Side-chain edits in an antibody Fv against an Actinomycetes cyclase

The target, a cyclase from Actinomycetes or one domain of it: MPILRVQHSVPSFDTWKQLFDRDPIDRKRSGVRHYWIRRGVADPAMVMVDLEFAEFDEAEEFRHRLHGLWAGPAHPLVQDPQTWIIETVESVEL

The starting Fv: VH: QVQLVQSGAEVKKPGASVKVSCKASGYTFTDHTINWVRQAPRQGLEWMGMISPNSGNTRYAQKFKDRVTMTRDTSTSTVYMELSSLRSEDTAVYYCARYFSEDFILGLVYWGQGTLVTVSS VL: DIVMTQTPLSLSVTPGQPASISCRSSESVLFGTDMNFLYWYLHKPGQPPQLLIYLASDRFSGVPDRFSGSGSGTDFTLKISRVEAEDVGVYYCMQRASPYYTFGGGTKVEIK

Modelled complex:
Amino acid sequence: MPILRVQHSVPSFDTWKQLFDRDPIDRKRSGVRHYWIRRGVADPAMVMVDLEFAEFDEAEEFRHRLHGLWAGPAHPLVQDPQTWIIETVESVEL
Amino acid sequence: QVQLVQSGAEVKKPGASVKVSCKASGYTFTDHTINWVRQAPRQGLEWMGMISPNSGNTRYAQKFKDRVTMTRDTSTSTVYMELSSLRSEDTAVYYCARYFSEDFILGLVYWGQGTLVTVSS
Amino acid sequence: DIVMTQTPLSLSVTPGQPASISCRSSESVLFGTDMNFLYWYLHKPGQPPQLLIYLASDRFSGVPDRFSGSGSGTDFTLKISRVEAEDVGVYYCMQRASPYYTFGGGTKVEIK
Repeated sequence: MPILRVQHSVPSFDTWKQLFDRDPIDRKRSGVRHYWIRRGVADPAMVMVDLEFAEFDEAEEFRHRLHGLWAGPAHPLVQDPQTWIIETVESVEL
Repeated sequence: QVQLVQSGAEVKKPGASVKVSCKASGYTFTDHTINWVRQAPRQGLEWMGMISPNSGNTRYAQKFKDRVTMTRDTSTSTVYMELSSLRSEDTAVYYCARYFSEDFILGLVYWGQGTLVTVSS
Repeated sequence: DIVMTQTPLSLSVTPGQPASISCRSSESVLFGTDMNFLYWYLHKPGQPPQLLIYLASDRFSGVPDRFSGSGSGTDFTLKISRVEAEDVGVYYCMQRASPYYTFGGGTKVEIK
């Protein structure tokens, strides 16, 4: 299942999290099945979000909308945003 | 308190350039993008662009992109907007402005006092 | 660029009467189901612009409740239920949905 991986710095985590929670793109309608929010341990301003989709085209459309949000209204909240679409090749519980 | 204090009024001839300064205080300068908006008497409000003081990255409105340059000096907490090849229609009041820091959805809330630029032959 | 069209260009209003200002965008400013990145500003001579309404319908702190915003997608309205002398000025809608922010052409409100 494709995962859209998002990485950016945030000047204020709480302000960014308020936007994230308002869900301006509508994650459920966009096909997001699960998501994770992670922060850097050594650099808490670094934020990573993984979003899981059933189909590649859903992940790609969400990525497009997300870049639109960062270019417009969310521009002040994130620095150096990067995205990748990845797949899980192996997952093992030890 | 957040303050944005701009440089004084300027009179320019067509073809010249103008550089307006905006000195920020009362907050962490590098945390907030500064926008430039002008008000021309007959054209109303126009967004000119923005600068991130942290990175120096800029985004310019298409109307101005070939004539505007925005810069910053983090040591003085100051941003600059330079507009070149001035025309009479560039006569306007130029504002620097900042979003409300905890809620980007509120739009531009903190404004400088404005700088009148007059372009006349 | 998203073109913002305001109507009317001017209003002359008897004090205490309502006023209504329309703003239409050439493209949708809606993200998701309910976030319209549409803003209303009042610009009085000699002062910086002041924010009235954010996200199409939410009043900014300190704005009187006689101001209300409505609409979604491409069609928006600012209403003043009872115009007062202090409401004189030029009203602008503004969008932040696109990479290049744009204002409407403005609506001048006067007391007659």

The site on the target comprises Pro11, a stretch from Thr15 to Ile25, and another from Arg65 to Asp80, both part helix and part loop. Binder residues carry H: for the heavy chain or L: for the light, and target residues have no prefix. Numbering runs sequentially along each chain, without an antibody scheme. All structures here are predicted, and every outcome comes from comparing computed interface scores, with nothing measured.

Trial 1. Isoleucine goes in place of H:Asp31 in CDR-H1 and tyrosine in place of L:Phe37 in CDR-L1, and computed binding goes down sharply from the start. The aspartate only grazes Pro11, while the phenylalanine rests on Pro73. The variant cannot be placed reliably on the target, so there are no new contacts to read. An added hydroxyl may sit badly beside the proline, but either edit could be responsible.

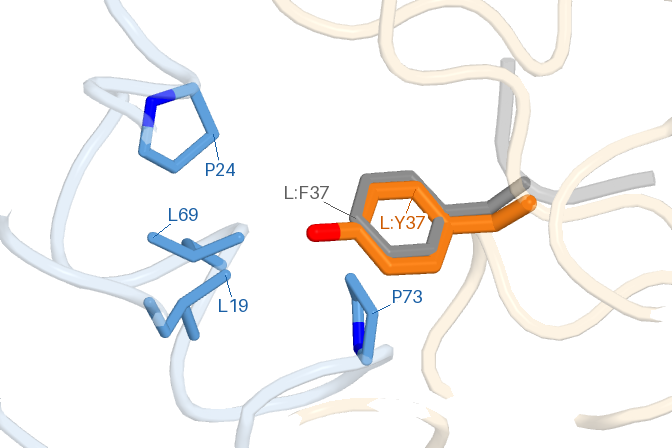
Tyrosine (new, orange) in place of L:Phe37 (old, gray), with target residues Leu19, Pro24, Leu69 and Pro73 in blue. Throughout, dashed lines are the polar contacts of just the one model drawn; the text follows the consensus of the predictions, so the two can differ.

Trial 2. Asparagine in place of H:Ser55 in CDR-H2 is computed to be favorable. The serine makes no consistent contact, whereas the longer asparagine just reaches Gln79. An amide is a reasonable neighbour for a glutamine, though so light a touch is only a partial explanation. This variant becomes the running best.

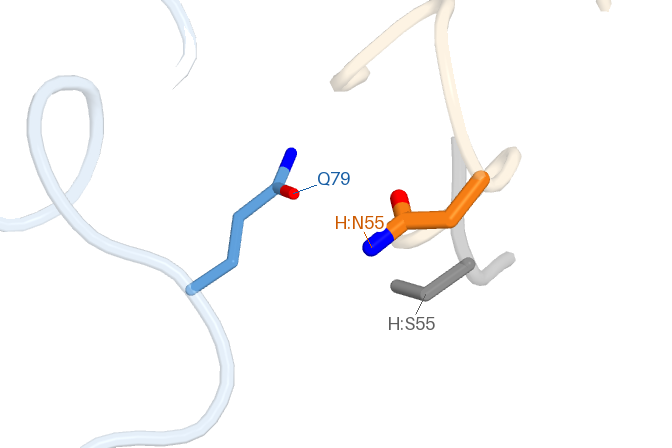
Asparagine in place of H:Ser55, with the target's Gln79.

Trial 3. Lysine in place of L:Tyr101 in CDR-L3 is expected to hurt badly. The tyrosine hydrogen-bonds to the Gly72 backbone in the starting design, but in the running best it only brushes Gly72 and Pro76. With lysine, no dependable binding mode emerges. Those faint contacts hardly account for the loss, so perhaps the ring supports the neighbouring loops, or a charge is poorly tolerated beside this uncharged stretch.

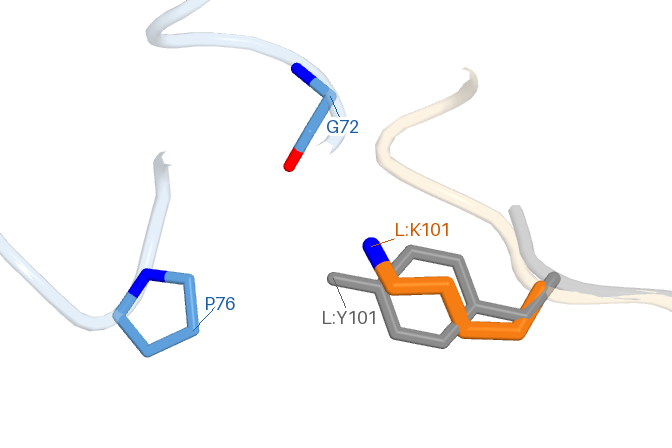
Lysine in place of L:Tyr101, laid onto the earlier design's pose, with target Gly72 and Pro76.

Trial 4. Leucine in place of L:Phe31 in CDR-L1 is far inferior by the score. The phenyl ring lies against Pro24, Gly68, Leu69 and Pro73, bridging both stretches of the site, and the leucine variant has no trustworthy placement. Since leucine is also hydrophobic, this patch probably needs the breadth of a flat ring.

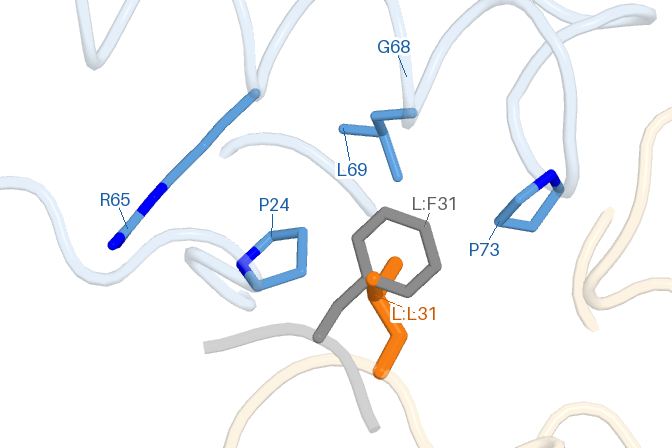
Leucine in place of L:Phe31, with target Pro24, Arg65, Gly68, Leu69 and Pro73.

Trial 5. With tryptophan in place of L:Phe31 and glutamate in place of L:Pro99 in CDR-L3, computed binding goes up. The indole keeps the phenyl ring's partners and extends to Ile25 and Arg65, while the glutamate sits against Ala71 as the proline does. Elsewhere, H:Arg59 settles onto Ala71 and H:Ile105 leaves Arg22. Wider coverage by the indole is a plausible cause, although the effects of the two edits cannot be separated. Both are carried forward.

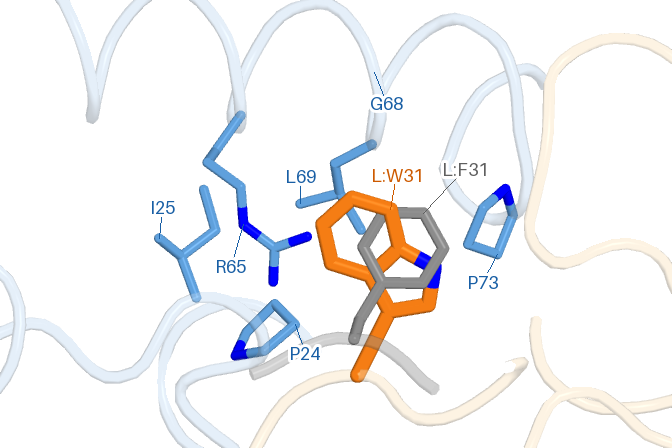
Tryptophan in place of L:Phe31, with target Pro24, Ile25, Arg65, Gly68, Leu69 and Pro73.

Trial 6. Valine in place of L:Trp31 is computed to be strongly unfavorable. It only skims Pro24, Leu69 and Pro73, and loses Ile25, Arg65 and Gly68 altogether. The backbone hydrogen bond from neighbouring L:Gly32 to Pro24 disappears too, and several heavy-chain contacts rearrange. A short, branched side chain seems unable to cover the patch or keep CDR-L1 seated.

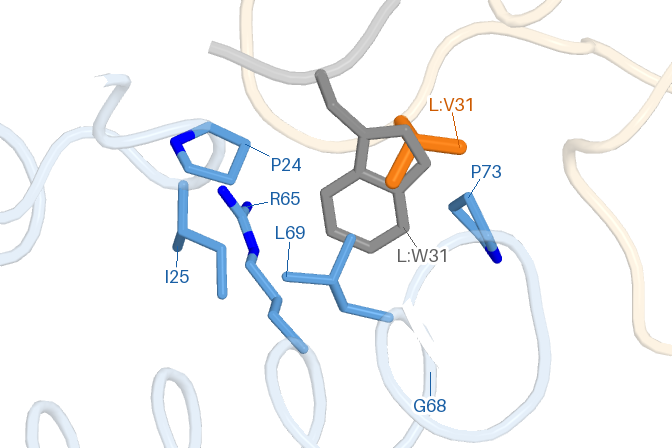
Valine in place of L:Trp31, with target Pro24, Ile25, Arg65, Gly68, Leu69 and Pro73.

Trial 7. Serine in place of L:Gly32, together with tyrosine in place of L:Phe37, sends computed binding steeply down. The contacts do not explain this: serine keeps the backbone bond to Pro24 and adds packing there, and tyrosine still meets Pro73. The same tyrosine appears in trial 1, which casts suspicion on its hydroxyl, but in both cases it has a companion edit.

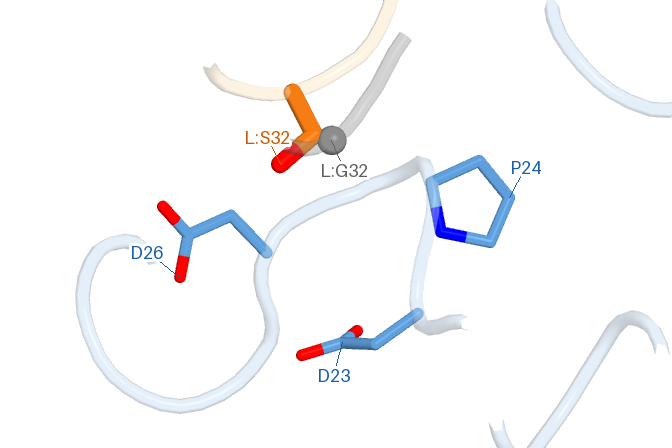
Serine in place of L:Gly32, with target Asp23, Pro24 and Asp26.

Trial 8. Glutamine in place of H:Phe104 in CDR-H3 and tyrosine in place of L:Gly32 are together expected to hurt greatly. The phenylalanine covers Thr15, Leu19 and Leu77, a largely apolar helical surface, which the glutamine leaves for Pro76. The tyrosine lies against Pro24 and Asp26 but lacks the glycine's backbone bond, and both L:Trp31 and L:Met35 come off Pro24. A new hydrogen bond from H:Arg59 to His75 apparently cannot compensate for disturbing both loops.

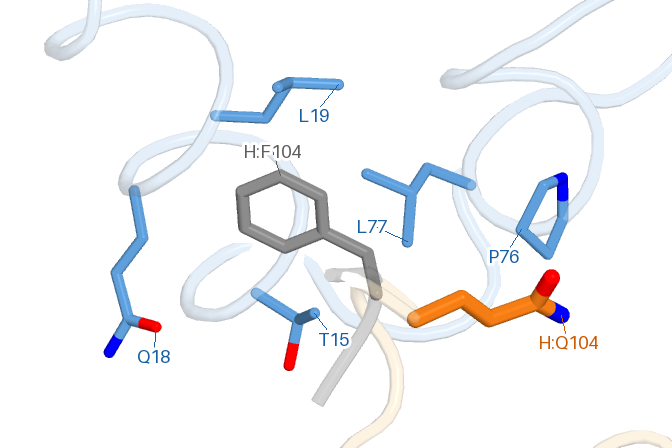
Glutamine in place of H:Phe104, with target Thr15, Gln18, Leu19, Pro76 and Leu77.

Trial 9. Tryptophan in place of H:Phe104 leaves computed binding essentially unchanged. It retains Thr15, Leu19 and Leu77 and also reaches Arg22. Presumably a phenyl ring already covers the useful surface, so the larger ring is tolerated without adding much. The running best keeps phenylalanine.

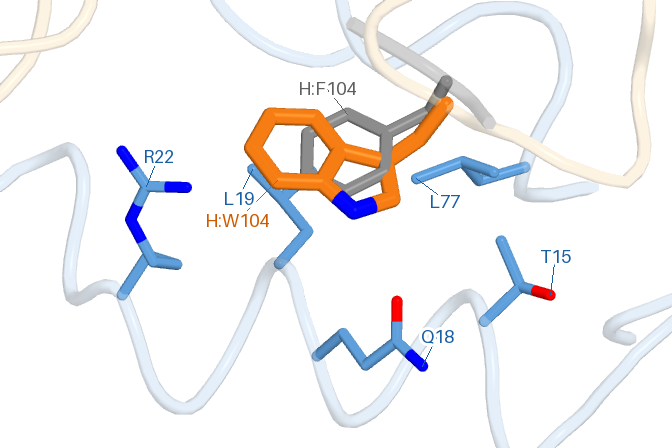
Tryptophan in place of H:Phe104, with target Thr15, Gln18, Leu19, Arg22 and Leu77.

Trial 10. Asparagine in place of L:Trp31 with histidine in place of L:Gly32 is far inferior by the score. The original pair supplies broad packing and the backbone bond to Pro24, whereas the variant's position on the target is uncertain. A small polar residue on an apolar patch and extra bulk at the glycine could each contribute.

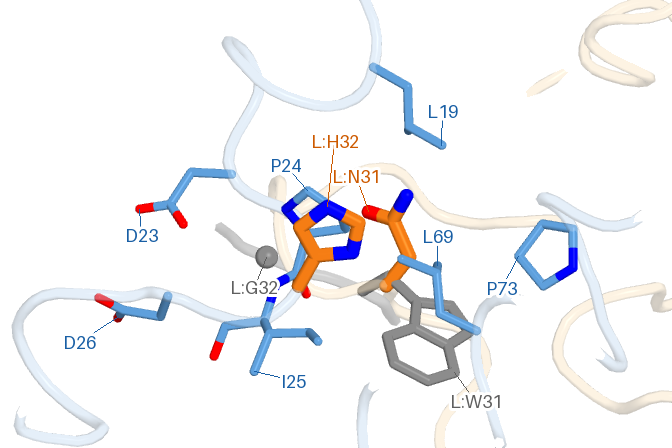
Asparagine in place of L:Trp31 and histidine in place of L:Gly32, laid onto the earlier design's pose, with target residues including Pro24, Ile25, Leu69 and Pro73.

Trial 11. Tyrosine in place of L:Trp31 is computed to be unfavorable, though less severely than valine. Its ring holds on to Pro24, Leu69 and Pro73 but gives up Ile25, Arg65 and Gly68. An aromatic ring seems to preserve the core of the contact, with the larger indole needed to reach its edges.

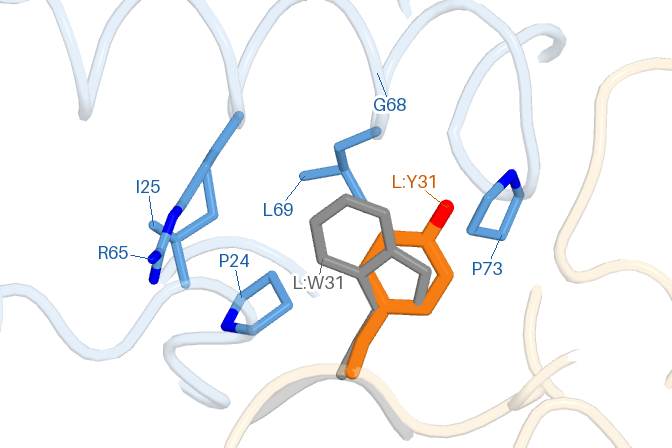
Tyrosine in place of L:Trp31, with target Pro24, Ile25, Arg65, Gly68, Leu69 and Pro73.

Trial 12. With leucine in place of L:Ala97 in CDR-L3, computed binding goes down a long way. The alanine lightly touches Gly72 and Pro73, and the leucine variant yields no reliable complex. There is probably too little room for a larger side chain where this target loop approaches.

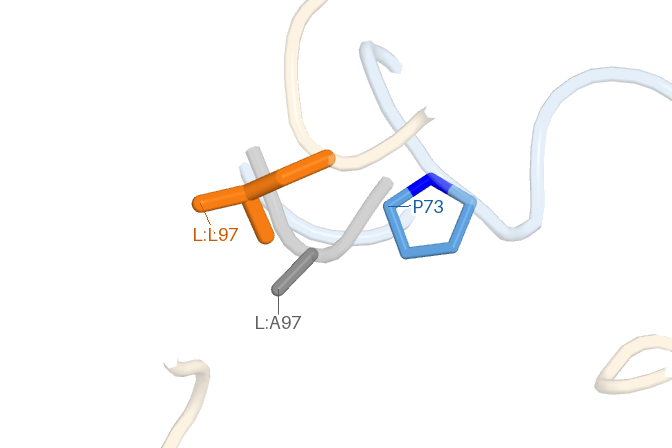
Leucine in place of L:Ala97, with the target's Pro73.

Trial 13. Glycine in place of L:Arg96 in CDR-L3 is expected to help. The arginine packs against Pro73 and hydrogen-bonds to its backbone, while glycine scarcely reaches it. The heavy chain's contacts shift, however: H:Thr33 gains Pro76, H:Tyr99 gains Leu77, and H:Arg59 trades packing on Ala71 for a hydrogen bond to His75. Meanwhile H:Met50 leaves His75 and H:Phe104 leaves Thr15. The long, charged arginine may cost more in crowding or burial than its bond returns. The glycine variant is now the running best.

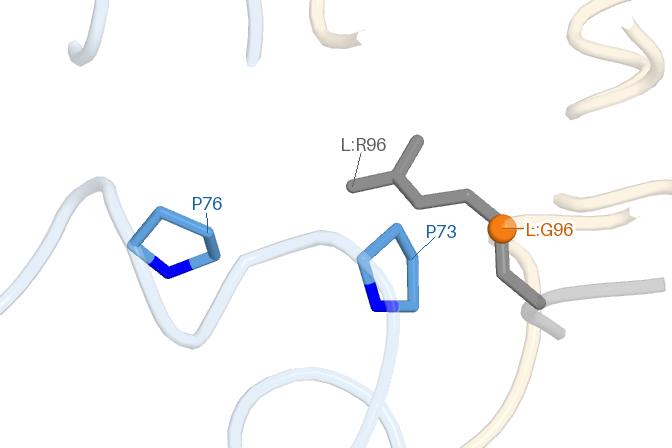
Glycine in place of L:Arg96, with target Pro73 and Pro76.

Trial 14. Threonine in place of L:Gly32 and glycine in place of L:Asp34, both in CDR-L1, are computed to be highly unfavorable. Threonine preserves the backbone bond to Pro24 and adds contact with Ile25, but removing the aspartate removes a salt bridge to Arg22. H:Arg59 also loses its bond to the Ala71 backbone and L:Met35 leaves Leu19, although the heavy chain gains some packing elsewhere. The lost salt bridge is a likely contributor, but a branched residue at L:32 may also strain the loop.

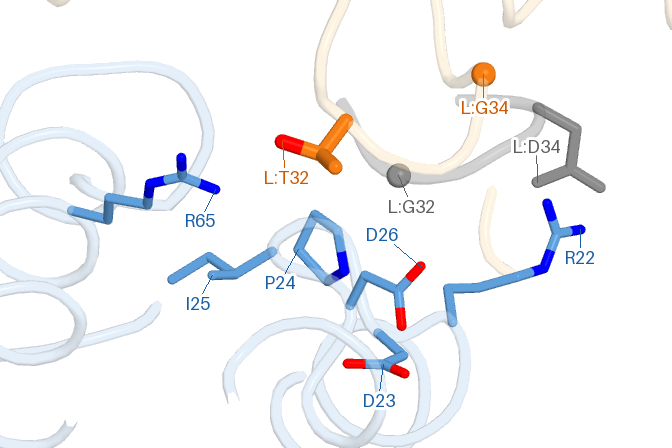
Threonine in place of L:Gly32 and glycine in place of L:Asp34, with target Arg22 through Asp26 and Arg65.

Trial 15. Threonine in place of H:Ile105 in CDR-H3, with asparagine in place of L:Gly96, is superior by the score. Neither residue at H:105 has a steady contact here. The asparagine grazes Gly72 as well as Pro73, and H:Arg59 regains its packing against Ala71. These small differences do not clearly explain the gain, which could come from either edit altering loop shape. Both are kept.

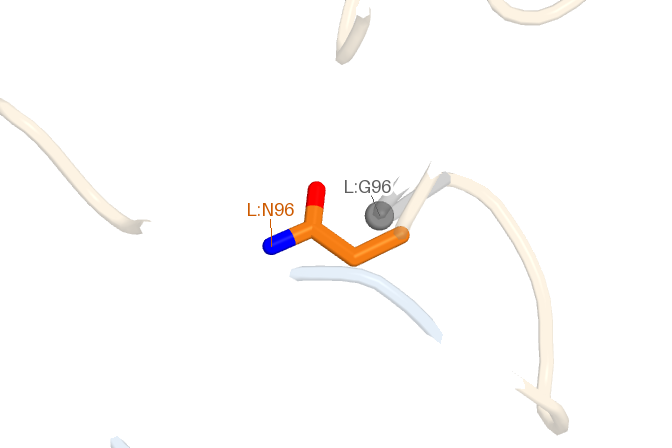
Asparagine in place of L:Gly96, with no target residue near enough to be drawn.

The best design overall is the one from trial 15: VH: QVQLVQSGAEVKKPGASVKVSCKASGYTFTDHTINWVRQAPRQGLEWMGMISPNNGNTRYAQKFKDRVTMTRDTSTSTVYMELSSLRSEDTAVYYCARYFSEDFTLGLVYWGQGTLVTVSS VL: DIVMTQTPLSLSVTPGQPASISCRSSESVLWGTDMNFLYWYLHKPGQPPQLLIYLASDRFSGVPDRFSGSGSGTDFTLKISRVEAEDVGVYYCMQNASEYYTFGGGTKVEIK

It differs from the start by H:Asn55, H:Thr105, L:Trp31, L:Asn96 and L:Glu99. Its computed binding is far better than the start's, and its interface is predicted with confidence.

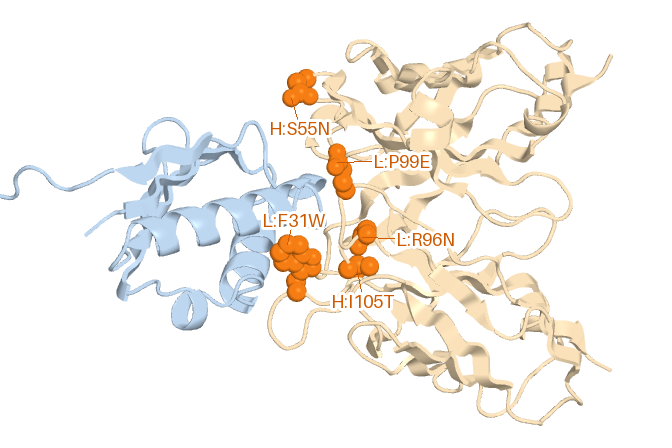
The whole final complex, with the target pale blue, the binder pale orange and the side chains that differ from the start as orange spheres.

Against this target, the predictions most clearly favor a large aromatic at L:31, spanning Pro24, Gly68, Leu69 and Pro73. The best designs have tryptophan there; tyrosine falls short of it, and leucine and valine fare very poorly. The rest of CDR-L1 contributes a glycine at L:32 bonded to the Pro24 backbone, an aspartate at L:34 paired with Arg22, a methionine at L:35 on Leu19 and Arg22, and a phenylalanine at L:37 on Pro73. Every variant that alters L:32, L:34 or L:37 is computed to be much worse, though all of these carry paired edits.

On the heavy chain, the predictions accept phenylalanine or tryptophan at H:104, against the helix bearing Leu19, and prefer asparagine to serine at H:55, near Gln79. H:Arg59 holds Ala71 and His75, while H:Thr33, H:Tyr99 and H:Leu106 cover Pro76 and Leu77, although no trial tests those positions. Where CDR-L3 faces Gly72 and Pro73, the predictions favor tyrosine at L:101 and compact, uncharged residues at L:96 and L:97. They argue against lysine at L:101, leucine at L:97 and arginine at L:96, even though that arginine offers the target a hydrogen bond.